User: The target is a bacterial RidA family protein: MSIKRLHIGPRLSQVAVHGGVVYTAGIVADDPSADTVGQTRQILDRIDQYLAEAGSDKTRILSTTIWLADMADFPAMNSVWDQWVPAGATPPRACVESRLATPAYRVEIRVIAAVA
The starting design is an 84-residue minibinder: GGEGYSHLSEKEFRRLRRELEREFEEFERYFKREYKKKGGDKKLADNLFRAFREYLMFYLDRRNYEKALKFYRKAKKQILKLLQ

This is the structural model for those sequences.
């Protein structure tokens, strides 16, 4: 079965699809000057877009990793996350602290989902 | 190991915990009032303080007052940026 890739850049692809499974890259905000609420919204909107393009949706997420630059951002990130997740189909999630690629990034999220 | 720096008696811990919980409740009321004035989303604020309380209680239920206080102060600082 071939690998389908979406949003292919010179260093990485944002999406890969294989064997009925969607893998995203770690997604960060396009505009990291936003606060944590704004960055999380940008990331989740992008994830919605990528899942839809791959024939999936957020009800089909199998795994989520969230990296926060500082756990002090946990309430702000979750204020957006909790509005976004589908009732009855909330995804598995790990949330951990880690230094991100630049200090401007507060949040990075990666998902793996089943294709519909 | 041995008994470390944070040997709070049960009574001392309960007093400090109650003080921090009271400060949290005061901050929540203050923030929600000011956020509403600027047209902020009530649902977002409710979810924010639910998550804030959950993680704060994670430390407090384990009697880790020092980490609870450090987290509270840092999270409060970040949350206040939403009023700017």
């Amino acid at each position: 079965m071939s690998i389908k890739r979406l949003h292919i850049g010179p260093r990485l692809s944002q999406v890969a699809v294989h064997g009925g499974v969607v893998y995203t890259a770690g997604i960060v905000a396009d505009d990291p000057s936003a606060d944590t609420v704004g960055q999380t919204r940008q990331i989740l909107d992008r994830i919605d877009q990528y899942l839809a393009e791959a024939g999936s949706d957020k009800t089909r997420i199998l795994s989520t990793t969230i990296w926060l630059a500082d756990m002090a951002d946990f309430p702000a990130m979750n204020s957006v996350w909790d509005q976004w997740v589908p009732a009855g189909a909330t995804p598995p999630r790990a949330c951990v602290e880690s230094r991100l690629a630049t200090p401007a990034y507060r949040v990075e999220i990666r998902v793996i989902a089943a294709v519909a | 190991g041995g008994e470390g720096y944070s040997h709070l008696s049960e009574k001392e811990f309960r007093r400090l915990r109650r003080e921090l919980e009271r400060e949290f409740e005061e901050f929540e009321r203050y923030f929600k009032r000011e956020y509403k004035k600027k047209g902020g989303d009530k649902k977002l604020a409710d979810n924010l303080f639910r998550a804030f309380r959950e993680y704060l209680m994670f430390y407090l239920d384990r009697r880790n007052y020092e980490k609870a206080l450090k987290f509270y102060r840092k999270a409060k600082k970040q949350i206040l940026k939403l009023l700017q």
Where do they meet?

Expert: The binder's second and third helices lie against a mostly helical stretch of the target from D70 to Q83, with target V37 nearby. The target offers nonpolar surface at M71, A72, F74 and P75, polar groups at N78, S79 and Q83, and negative charges at D70 and D82. Every structure and binding effect discussed here is computed, not measured.

User: Binder A51, in helix 2, rests against target P75 and N78. Is A51K a neutral change as far as binding goes?

Expert: No, it's predicted to be highly detrimental. The mutant has no reliable bound arrangement, probably because a long, charged lysine cannot fit where a methyl group sits.

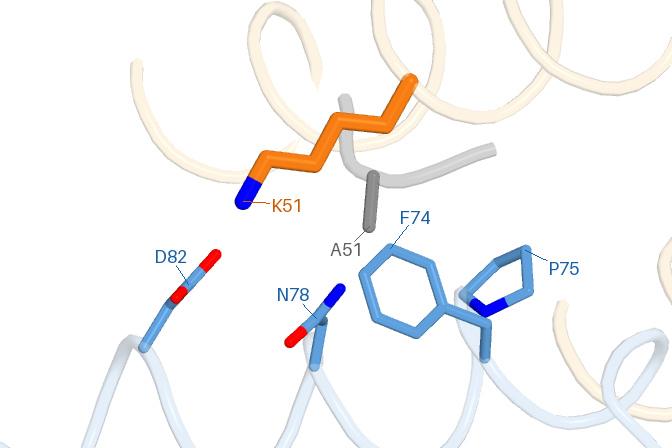
A51K near target F74, P75, N78 and D82, with the old side chain gray, the new one orange and target residues blue. Here and below, any dashes link polar atoms that lie close in one sampled model; the text follows the consensus of the predictions, so the two can differ.

User: Y55, also in binder helix 2, contacts target M71 and F74. Would Y55V be considered affinity-maturing?

Expert: No, it sharply erodes predicted affinity, and no convincing complex emerges. Valine may be too short to reach that hydrophobic patch, and its branching near the backbone suits helices poorly.

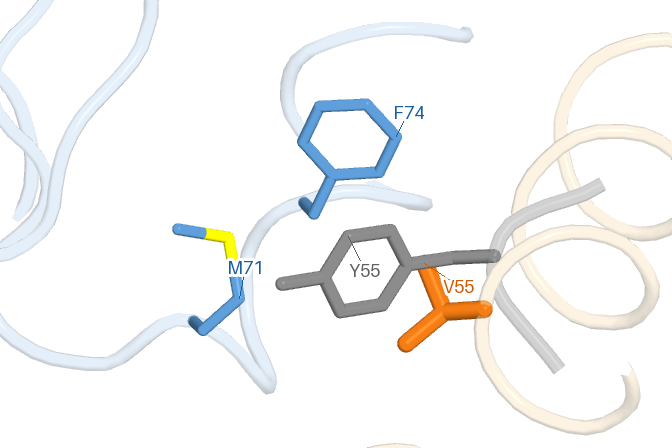
Y55V beside target M71 and F74.

User: L44 in binder helix 2 leans on target S79. Is L44A something I'd regret ordering?

Expert: Probably; predicted binding gets much worse. The binder's placement becomes uncertain, suggesting that leucine supplies packing that alanine is too small to provide.

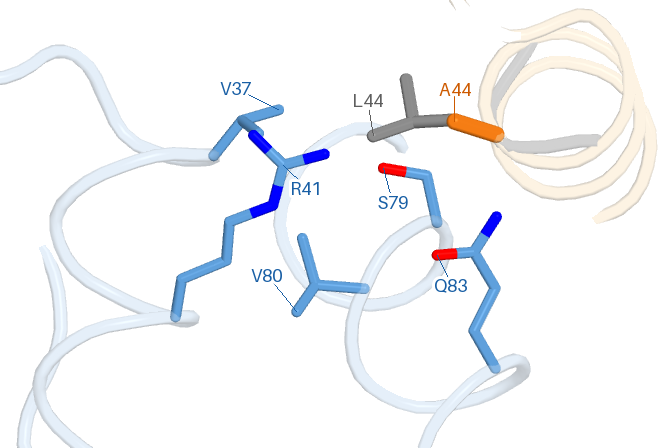
L44A overlaid on the earlier pose, with target V37, R41, S79, V80 and Q83.

User: Say we engineer A51S into the binder, where alanine meets target P75 and N78. Gain, loss, or no real change?

Expert: A predicted gain. Serine keeps both contacts and adds a hydrogen bond to target N78. It seems small enough to fit while giving that asparagine a polar partner. A51S is carried forward in the best design so far.

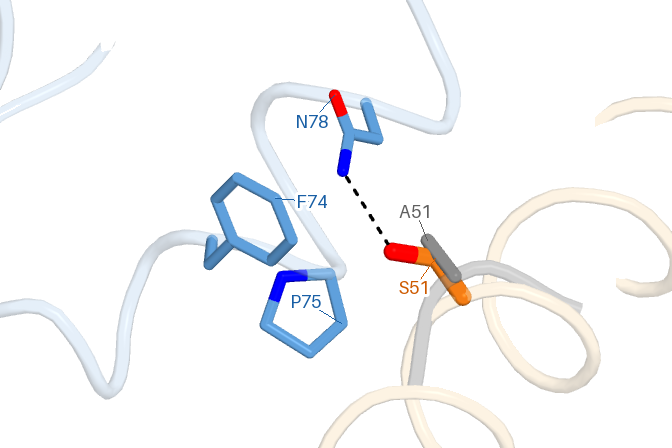
A51S with target F74, P75 and N78.

User: Binder A75, in helix 3, sits against target A72. Would the A75M mutant bind more weakly than the best design so far, or more strongly?

Expert: Much more weakly, by prediction. No dependable docking remains. Two facing alanines let helices approach closely, and methionine probably forces them apart.

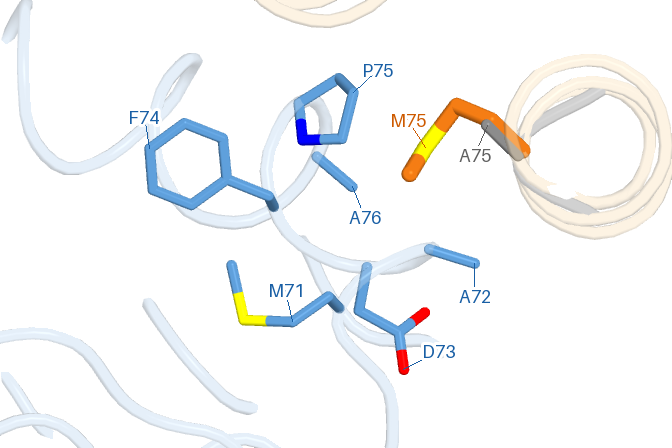
A75M overlaid on the earlier pose, with target residues M71 through A76.

User: N47 in binder helix 2 touches target S79 and D82. Is N47Q neutral for binding?

Expert: No, it's predicted to be detrimental. Glutamine touches the same two residues, so the contacts don't explain the decline. Its extra flexibility may cost something without adding an interaction.

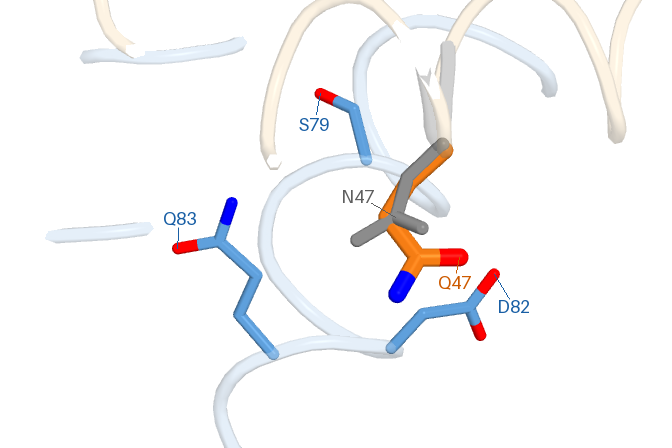
N47Q alongside target S79, D82 and Q83.

User: Binder L82, near the end of helix 3, meets target V37. Would L82K count as affinity-maturing?

Expert: No, computed affinity falls steeply, and the complex is no longer well defined. Leucine against valine is a hydrophobic pairing, which a charged lysine probably spoils.

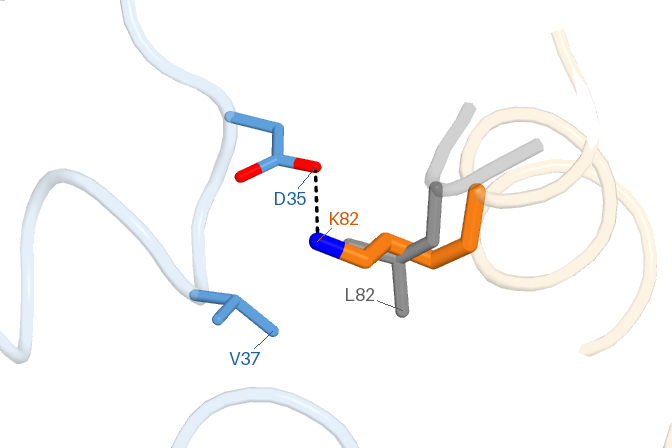
L82K near target D35 and V37.

User: K74 in binder helix 3 forms a salt bridge with target D70. Would I regret ordering K74Y?

Expert: Probably; binding is expected to be far worse. The mutant finds no trustworthy position on the target. Tyrosine has no positive charge to pair with the aspartate, which is a likely cause.

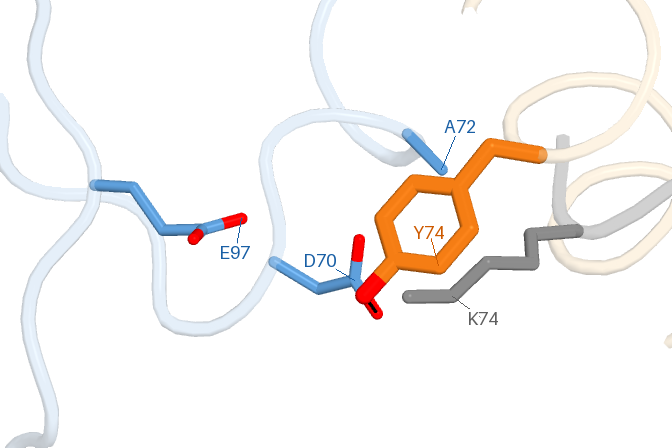
K74Y with target D70, A72 and E97.

User: Binder K43, early in helix 2, only grazes target Q83 in the best design so far. Say we introduce K43E: gain, loss, or no real change?

Expert: A gain in modelled binding. Glutamate settles against target Q83 more fully. A negative charge also tends to suit the start of a helix, so it may steady this segment. K43E is kept along with A51S.

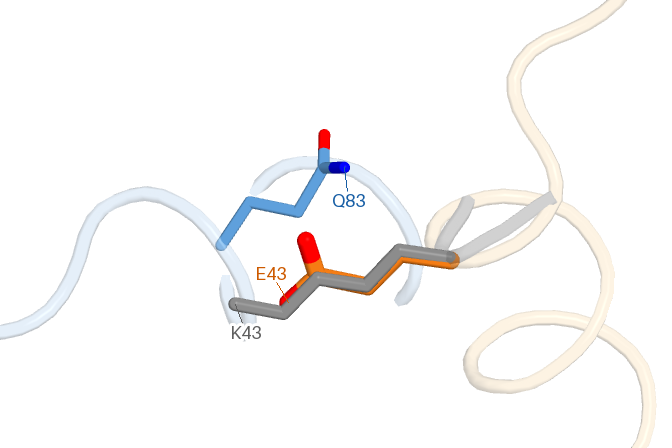
K43E beside target Q83.

User: Back at binder L44, which contacts target S79, would L44S bind more weakly or more strongly than the best design so far?

Expert: Far more weakly, the prediction says, with no credible binding mode. A hydroxyl apparently cannot make up for lost bulk, even opposite another serine. That agrees with L44A.

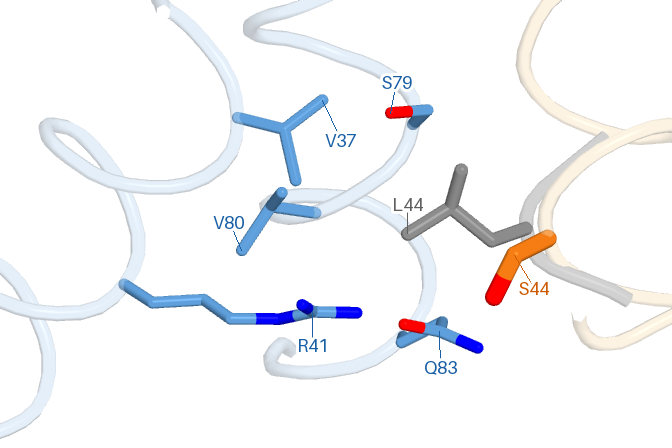
L44S superimposed on the earlier pose, with target V37, R41, S79, V80 and Q83.

User: K74W replaces the binder lysine paired with target D70. Is that substitution neutral?

Expert: No, it's computed to be very damaging, leaving the binder without a clear seat. Tryptophan's broad ring seems no better than tyrosine's at standing in for a charge pair.

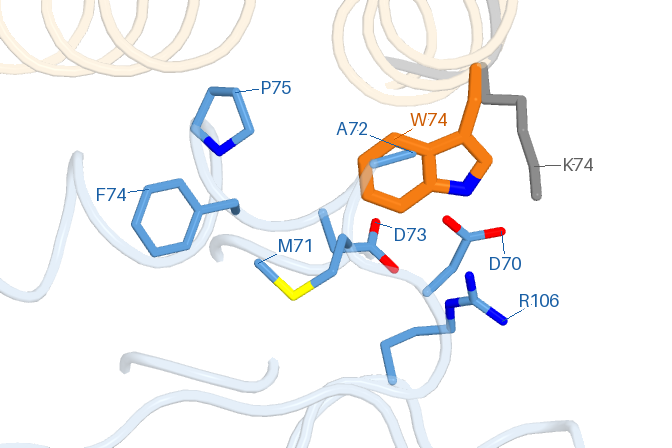
K74W superimposed on the earlier pose, with target D70 through P75 and R106.

User: Binder Q78, in helix 3, brushes target T36, D73 and R106. Would Q78V be an affinity-maturing substitution?

Expert: Yes, it raises predicted affinity. Valine trades those faint contacts for packing against target A72. A compact nonpolar group probably suits that methyl better than a flexible amide suits its loosely held partners. The best design so far now carries A51S+K43E+Q78V.

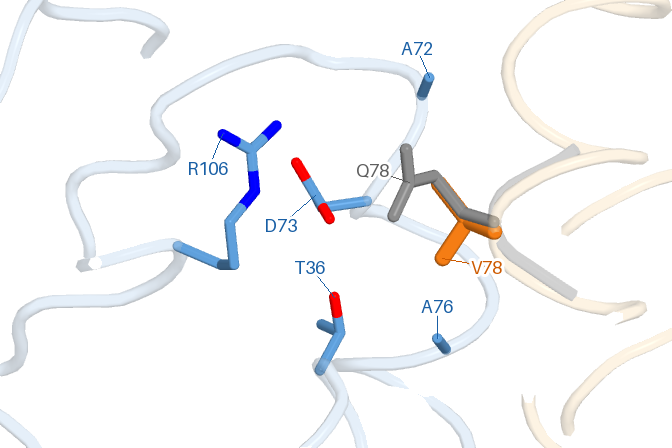
Q78V among target T36, A72, D73, A76 and R106.

User: Binder Y55 lies against target M71 and F74. Is Y55M an order I'd regret?

Expert: Not really; predicted binding is about the same. Methionine reaches both target residues. Taken with Y55V, this suggests that hydrophobic reach matters more here than the ring or its hydroxyl. With no clear gain, tyrosine stays.

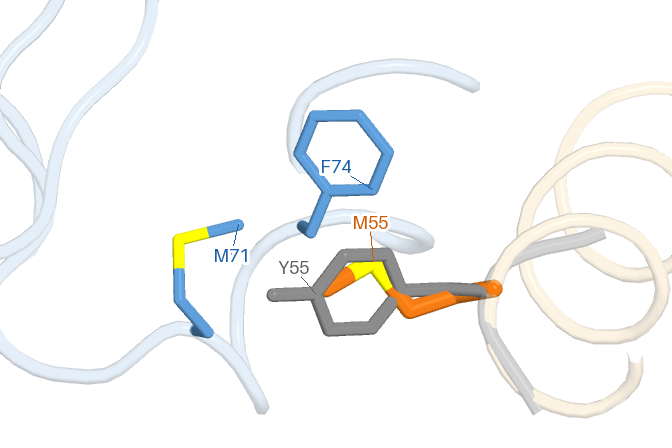
Y55M against target M71 and F74.

User: Say we put E43H into binder helix 2, where glutamate rests on target Q83. Gain, loss, or no real change?

Expert: A large predicted loss. Histidine only skims target Q83, much as lysine does. Both lack glutamate's closer contact and its negative charge, and either difference could matter.

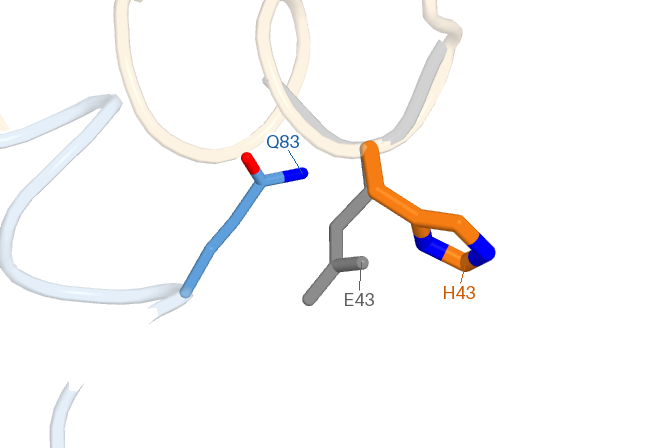
E43H next to target Q83.

User: I79 in binder helix 3 now makes only marginal contact with target P75. Would I79F bind more weakly or more strongly than the best design so far?

Expert: It's expected to bind much more weakly, and its placement is unreliable. The faint original contact doesn't explain so large an effect. Phenylalanine might crowd the interface or disturb the packing between the binder's own helices.

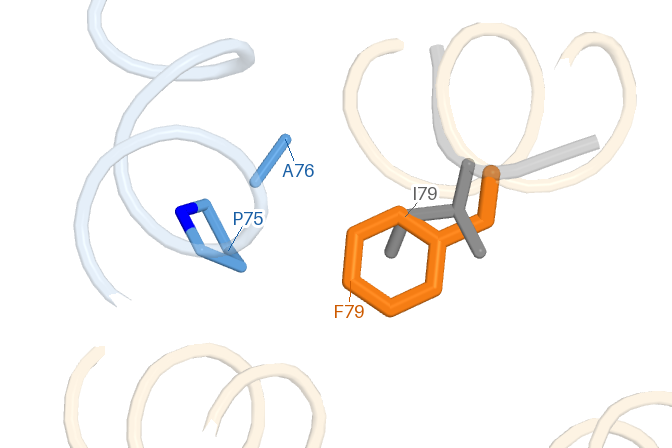
I79F overlaid on the earlier pose, with target P75 and A76.

User: Y35 in binder helix 1 has no consistent contact with the target. Is Y35F neutral?

Expert: Yes, essentially neutral in the prediction. Phenylalanine doesn't engage the target either. Binder L44 picks up a contact with target Q83, but without evident benefit, so Y35 is retained.

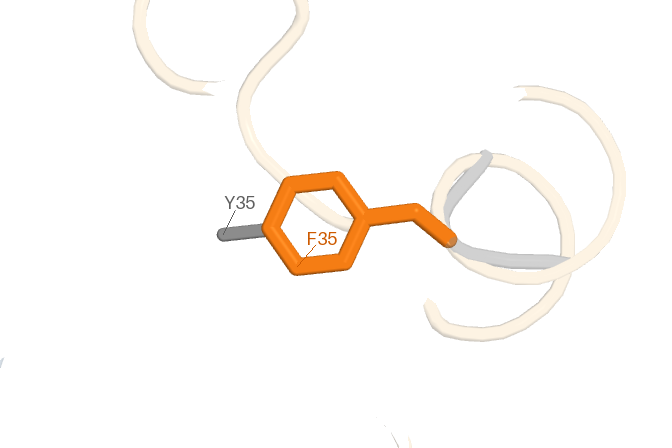
Y35F, with no target residue close enough to be drawn.

User: Would L44F, replacing the binder leucine that meets target S79, mature affinity?

Expert: No, modelled affinity drops sharply. Phenylalanine touches target V37, S79, V80 and Q83, and binder K74 gains a contact with target A72. However, binder E43 loses its packing against target Q83, as binder N47 does against target S79. The ring may shift helix 2 out of its fit, so reaching more residues need not help.

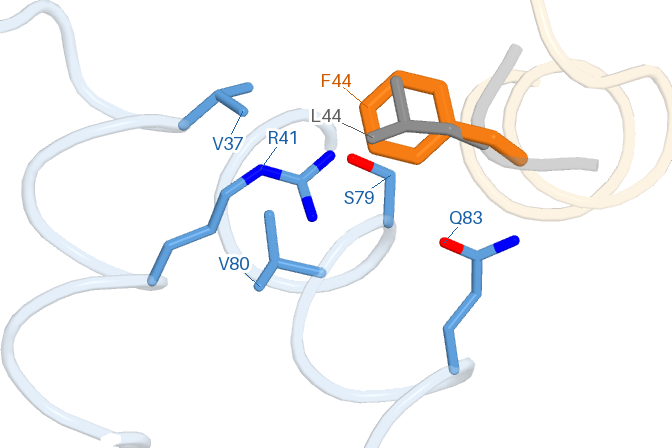
L44F among target V37, R41, S79, V80 and Q83.

User: And K74V, at the binder lysine that bridges to target D70: would I regret that order?

Expert: Probably; computed binding is far worse, with no well-supported complex. A small aliphatic residue fares badly just as the aromatics do, which points to the missing charge as the shared cause.

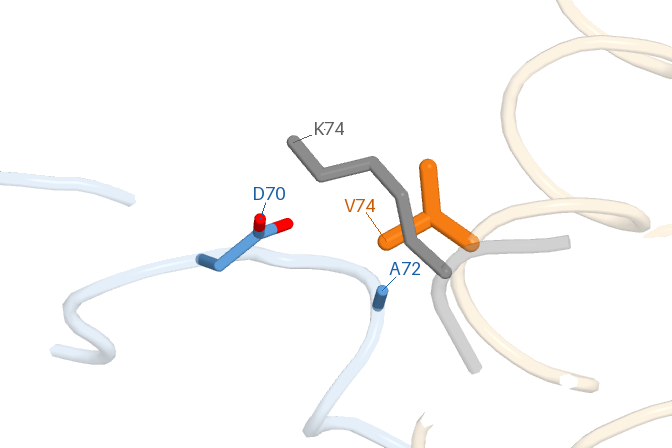
K74V near target D70 and A72.

User: Which design comes out best overall?

Expert: The one carrying K43E+A51S+Q78V, which is predicted to bind far better than the starting design and has a confidently modelled interface. Its sequence is: GGEGYSHLSEKEFRRLRRELEREFEEFERYFKREYKKKGGDKELADNLFRSFREYLMFYLDRRNYEKALKFYRKAKKVILKLLQ

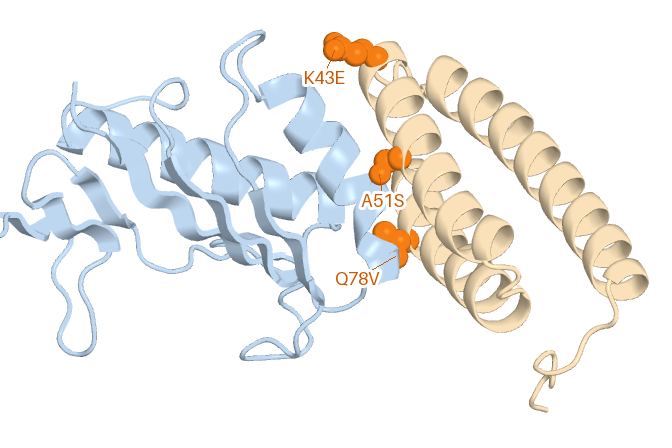
The whole final complex, with the target pale blue, the binder pale orange and the side chains of K43E+A51S+Q78V as orange spheres.

User: So what does this target want from a binder?

Expert: The predictions favor two closely fitted helices with small residues where they approach the target. That means serine at binder position 51, hydrogen-bonding to target N78, and alanine at 75, facing target A72.

Around these, they favor hydrophobic side chains of the right size: binder L44 against target S79, V78 against target A72, L82 against target V37, and tyrosine or methionine at 55 to reach target M71 and F74. Binder L48, F52 and F71 cover target P75, though no substitution tests them.

Among polar residues, they favor binder K74 paired with target D70, E43 beside target Q83, and asparagine over glutamine at 47. Binder R50 forms a salt bridge with target D82, and binder D41 a hydrogen bond with target Q83, both also untested.

In the binder, the predictions argue against long side chains at 51 or 75, a small residue or phenylalanine at 44, valine at 55, phenylalanine at 79, lysine at 82, histidine at 43, and giving up the positive charge at 74.